The target is a nuclear receptor domain-containing protein from Hexapoda, and its sequence here may cover a single domain. The binding site combines helical surface with neighbouring loops, which offer both side chains and exposed backbone.

Target sequence: MDIPCKVCGDRSSGKHYGIYSCDGCSGFFKRSIHRNRVYTCKAQGELKGRCPIDKTHRNQCRACRLTKCFQSAMNKDGEY

The binder is a nanobody (VHH) that starts as: EVQLVESGGGLVQAGGSLRLSCVASGIDIGTHVMAWYRQPPGNERDWVATIFRSMTQEADSVKGRFTVSRDNAKNTLYLQMNSLEPEDTATYYCWDLTGSIWGQGTLVTVSS

Numbering runs sequentially along each chain, without an antibody scheme. All structures and effects on binding are computed estimates, and none is measured.

At the start, the binder's Val33, Thr50, Gln57 and Leu97 surround target Phe70, on a helix that also presents Leu66, Thr67 and Gln71. Framework residues meet the target's loops around Val38 and Lys76. Every swap is in the binder, and each variant is built on the best design so far, the current lead.

The first variant pairs Gln57Thr in CDR2 with Leu97Gly in CDR3. Gln57 rests against target Phe70 and Asn75 and hydrogen-bonds to the backbone of Met74 and Lys76. Leu97 covers target Leu66 and Phe70, with a backbone hydrogen bond to Thr67. In prediction, this looks like a worse binder than the current lead. No reliable pose emerges. Both swaps shorten side chains, so lost reach is a plausible cause, but neither can be singled out.

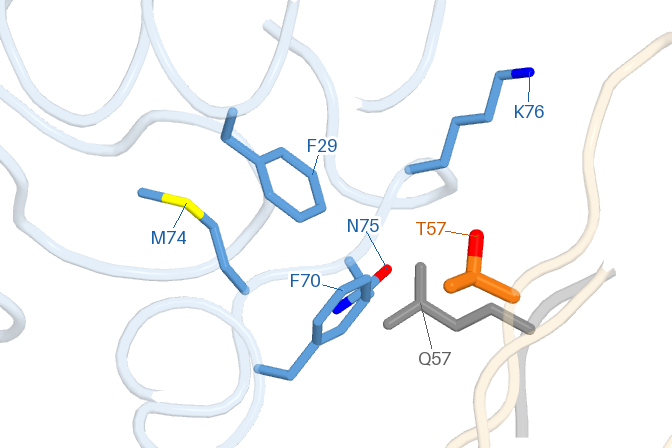
Gln57Thr, with the old side chain gray, the new one orange, and target residues including Phe70, Met74 and Lys76 blue. The close-ups each come from a single predicted structure, whose polar contacts are dashed; the text goes by what most predictions agree on, which may be fewer bonds.

Phe52Thr replaces a CDR2 ring that lies against target Gln71. Set against the current lead, its modelled binding is about the same, and the swap is dropped. Threonine touches target Phe70 instead, while binder Arg45 leaves target Val38. The ring appears dispensable.

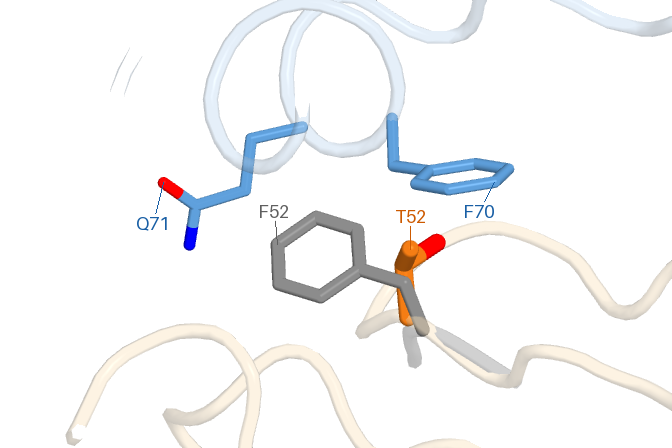
Phe52Thr beside target Phe70 and Gln71.

Glu58Asp shortens a CDR2 residue whose backbone hydrogen-bonds to target Lys76. No real change in binding is predicted, so the lead stands. Aspartate keeps the bond, as expected for a contact made by the main chain.

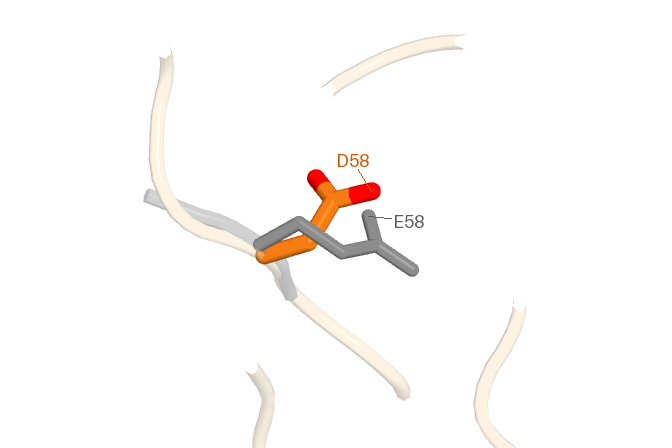
Glu58Asp, with no target residue near enough to be drawn.

Val33Ala trims a CDR1 residue nestled against target Thr67, Phe70 and Gln71. Computed binding is greatly weakened relative to the current lead. The binder cannot be placed with confidence, suggesting that valine's two methyl groups fill important space against the helix.

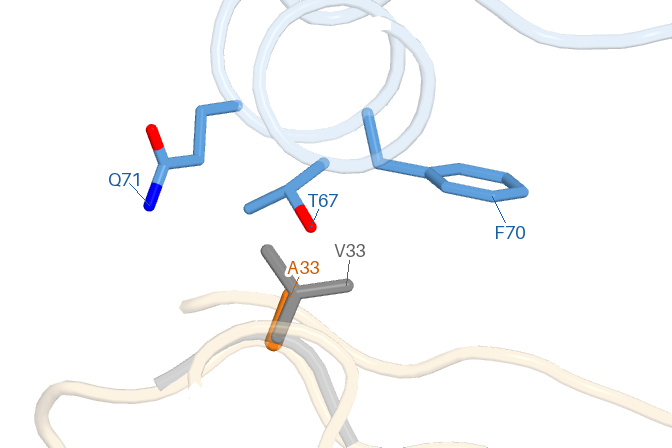
Val33Ala facing target Thr67, Phe70 and Gln71.

The next variant combines Val33Ile, Phe52Leu and Ala59Leu. Val33 and Phe52 share target Gln71, while Ala59 in CDR2 only grazes target Lys76. Predicted affinity goes down sharply. There is no dependable pose to inspect. Isoleucine may overfill a space that alanine underfills, though either leucine could also be responsible.

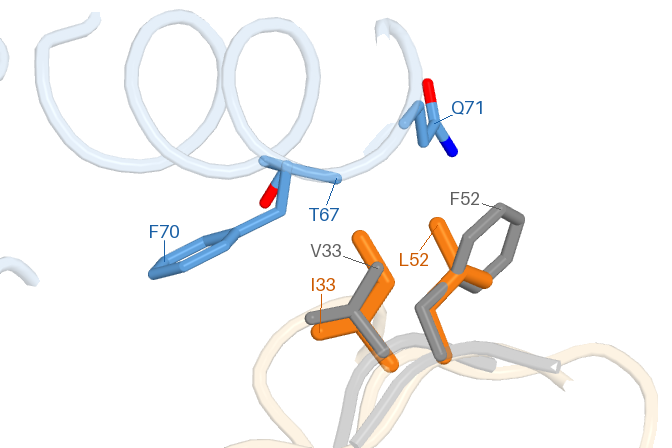
Val33Ile and Phe52Leu near target Thr67, Phe70 and Gln71.

Leu97Phe puts a ring where leucine covers target Leu66 and Phe70. Modelled affinity increases, and this variant becomes the current lead. Phe97 keeps both contacts and the backbone bond to target Thr67. Binder Trp95 shifts from target Tyr39 to Val38, binder Arg45 leaves that valine, and binder Ser100 gains target Thr40. The larger, flat side chain probably covers the hydrophobic patch more fully.

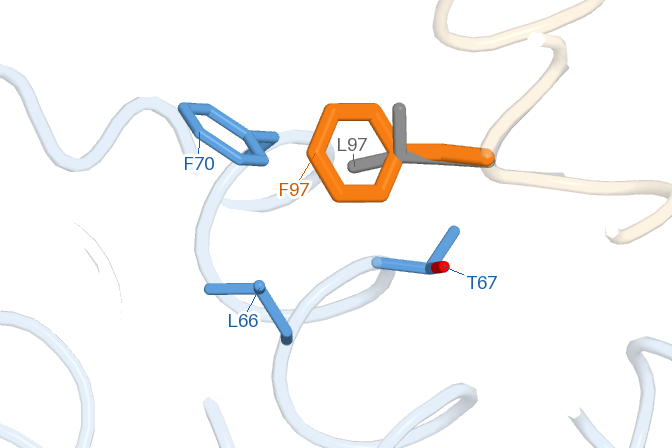
Leu97Phe against target Leu66, Thr67 and Phe70.

Phe52Leu and Phe97Tyr alter the rings that meet target Gln71 and the Leu66–Phe70 patch, respectively. The variant is predicted to be a worse binder than the current lead. Both new residues keep those partners, but binder Val33 loses target Thr67. Tyrosine's hydroxyl may be awkward beside a nonpolar surface, although its effect cannot be separated from that of Leu52.

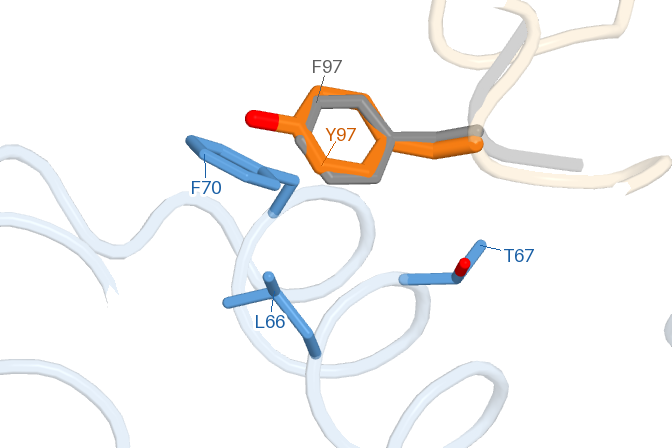
Phe97Tyr with target Leu66, Thr67 and Phe70.

Thr50Ile makes a CDR2 residue touching target Phe70 larger and more hydrophobic. Its computed binding is indistinguishable from that of the current lead, which stays in place. Isoleucine meets the same ring, and the extra nonpolar surface seems to add little in this setting.

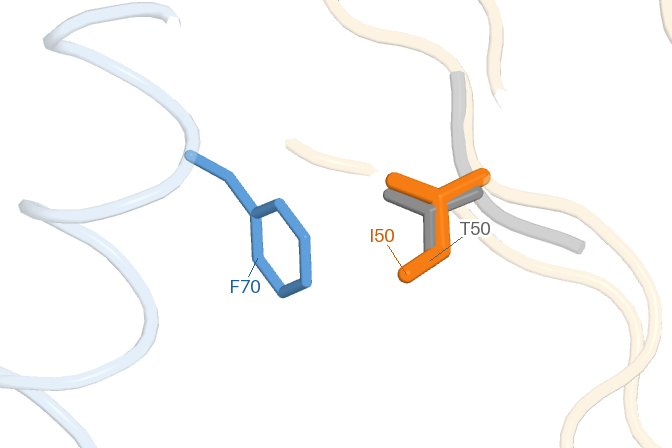
Thr50Ile next to target Phe70.

Phe52Leu, Glu58Asp and Phe97Trp come together, changing the residues at target Gln71, Lys76 and the Leu66–Phe70 patch, respectively. The prediction is a large decrease in binding. No convincing complex forms in the model. Since Glu58Asp alone is neutral on the starting design, tryptophan's bulk is a reasonable suspect, but Phe52Leu is again present.

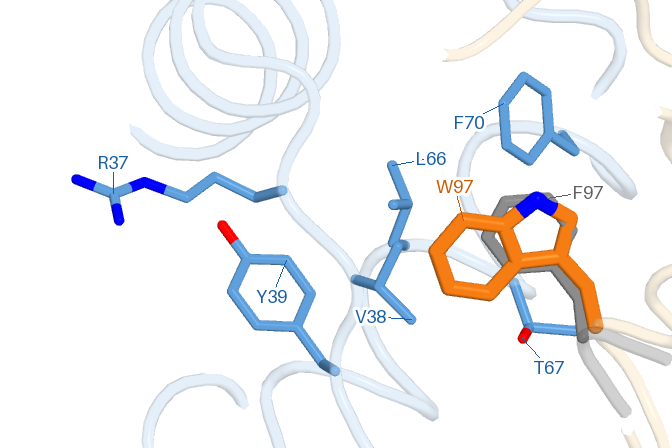
Phe97Trp among target residues including Val38, Tyr39, Leu66 and Phe70.

Asp28Ser in CDR1 is paired with Thr98Asn in CDR3. Asp28 has no lasting contact with the target, and Thr98 only brushes target Gly49, Thr67 and Gln71. Predicted binding is improved, and both swaps enter the current lead. Ser28 still lacks a steady partner, Asn98 adds a faint touch on target Lys48, and binder Phe97 now also presses on target Thr67. The loops may settle differently, but these small changes neither explain the gain well nor assign it to one swap.

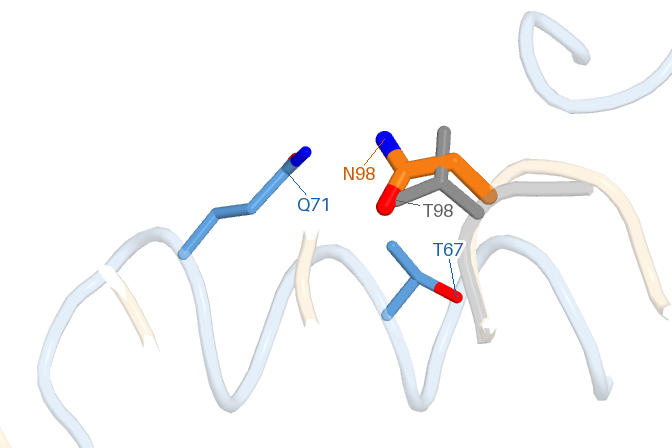
Thr98Asn near target Thr67 and Gln71.

Thr50Leu, Met55Glu and Gln57Thr all fall in CDR2. Thr50 touches target Phe70, Met55 lies on target Ala73, and Gln57 bonds to the target's backbone at Met74 and Lys76. Expected affinity goes down steeply. The pose becomes uncertain. A charge beside nonpolar alanine, a shorter hydrogen-bonding arm and different branching at position 50 could each contribute.

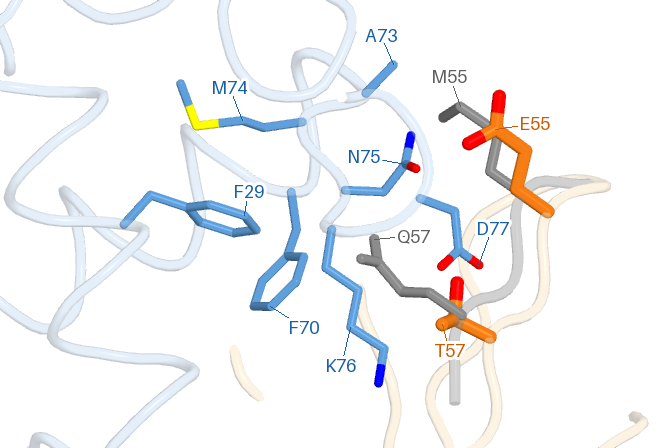
Gln57Thr and Met55Glu with target residues including Phe70, Ala73, Met74 and Lys76.

Gln57Glu changes that same backbone-binding glutamine, while Trp95Ile replaces a CDR3 ring resting on target Val38. With the current lead as reference, computed affinity decreases greatly. No trustworthy pose remains. Glutamate has glutamine's length but lacks its amide hydrogen-bond donor, which may matter here, as may the loss of tryptophan's broad surface.

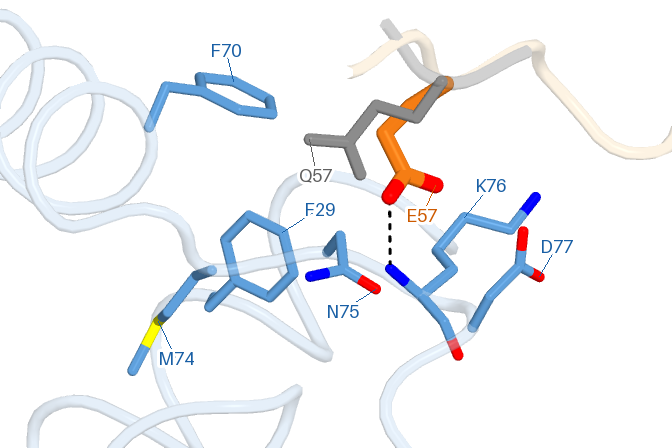
Gln57Glu near target residues including Met74, Asn75, Lys76 and Asp77.

Another CDR2 variant combines Thr50Ile, Thr56Phe and Glu58Val. Thr50 meets target Phe70, Thr56 skims target Asn75, and the Glu58 backbone bonds to target Lys76. In the model it looks like a better binder, and all three swaps pass into the current lead. Ile50 and Val58 keep the earlier contacts, and Phe56 lightly touches target Asn75 and Tyr80. Binder Trp47 gains a hydrogen bond to the backbone of target Ile33, while binder Gln57 comes off target Phe70. The more hydrophobic CDR2 may seat differently, but this variant does not show which swap matters.

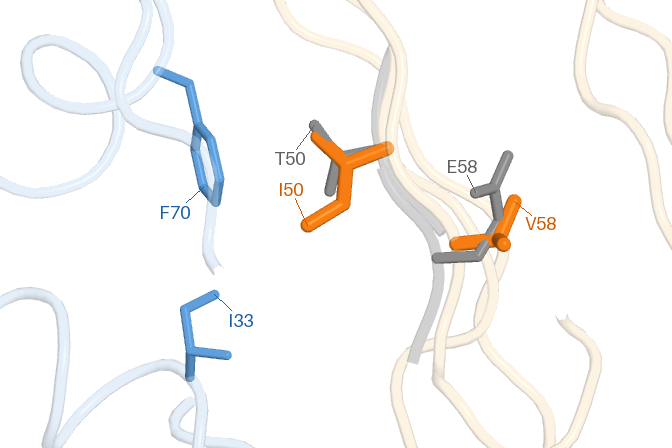
Thr50Ile and Glu58Val with target Ile33 and Phe70.

Gln57Leu removes an amide that now hydrogen-bonds to target Tyr80 as well as the Met74 and Lys76 backbone, on a side chain lying against target Asn75. Set against the current lead, its predicted binding is far inferior. The binder has no well-defined placement, probably because leucine's side chain cannot make those bonds. This single swap isolates position 57 and agrees with the losses in variants carrying threonine or glutamate there.

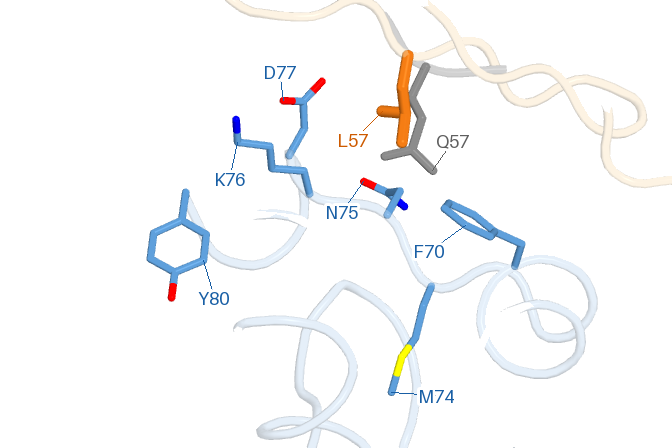
Gln57Leu beside target residues including Met74, Asn75, Lys76 and Tyr80.

Asn98Arg puts a long, positive side chain where asparagine makes glancing contact with target Lys48, Gly49, Thr67 and Gln71. The computed change in binding is a large decrease. Arginine lies against target Gly49 and Arg50, bringing like charges close, and their repulsion probably outweighs the added contact.

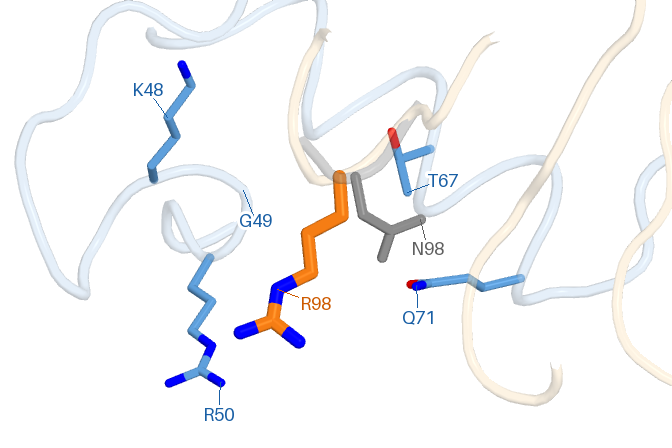
Asn98Arg with target residues including Lys48, Gly49 and Arg50.

Ile50Thr restores the starting residue where isoleucine touches target Phe70. Modelled binding is weakened relative to the current lead, so Ile50 stays. Threonine still meets that ring and binder Gln57 returns to it, but binder Trp47 loses its bond to target Ile33. Isoleucine is thus neutral earlier and helpful here, which suggests that its value depends on the other swaps now present.

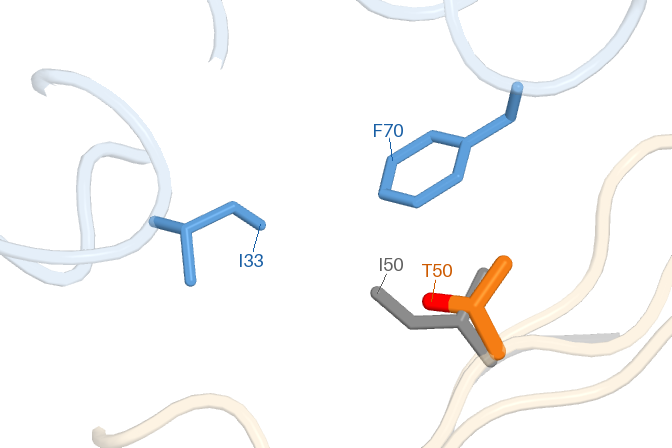
Ile50Thr near target Ile33 and Phe70.

The best design overall carries Asp28Ser, Thr50Ile, Thr56Phe, Glu58Val, Leu97Phe and Thr98Asn. It is predicted to bind far better than the starting design, with a confidently modelled interface.

Its sequence is: EVQLVESGGGLVQAGGSLRLSCVASGISIGTHVMAWYRQPPGNERDWVAIIFRSMFQVADSVKGRFTVSRDNAKNTLYLQMNSLEPEDTATYYCWDFNGSIWGQGTLVTVSS

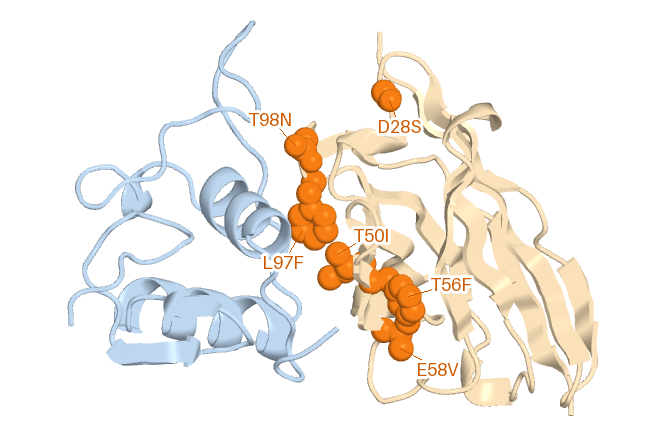
The whole final complex, with the target pale blue, the binder pale orange and the side chains that differ from the start as orange spheres.

The predictions favor close-fitting nonpolar side chains around target Phe70: valine at binder position 33, phenylalanine at 97 and, in the final background, isoleucine at 50. At 57 they favor glutamine, whose amide reaches the backbone of target Met74 and Lys76. Position 58 bonds through its backbone and appears more permissive, and 52 tolerates threonine. Around this core, the final model has binder Tyr37, Trp95 and Trp102 on target Val38, binder Trp47 on target Ile33, and salt bridges from binder Asp60 and Lys63 to target Lys76 and Asp77, though no variant tests these individually.

The predictions argue against shrinking Val33, removing the Gln57 amide, or placing arginine at 98 near target Arg50. Tyrosine or tryptophan at 97, isoleucine at 33 and leucine at 52 also call for caution, with less certainty, because each appears only alongside other swaps.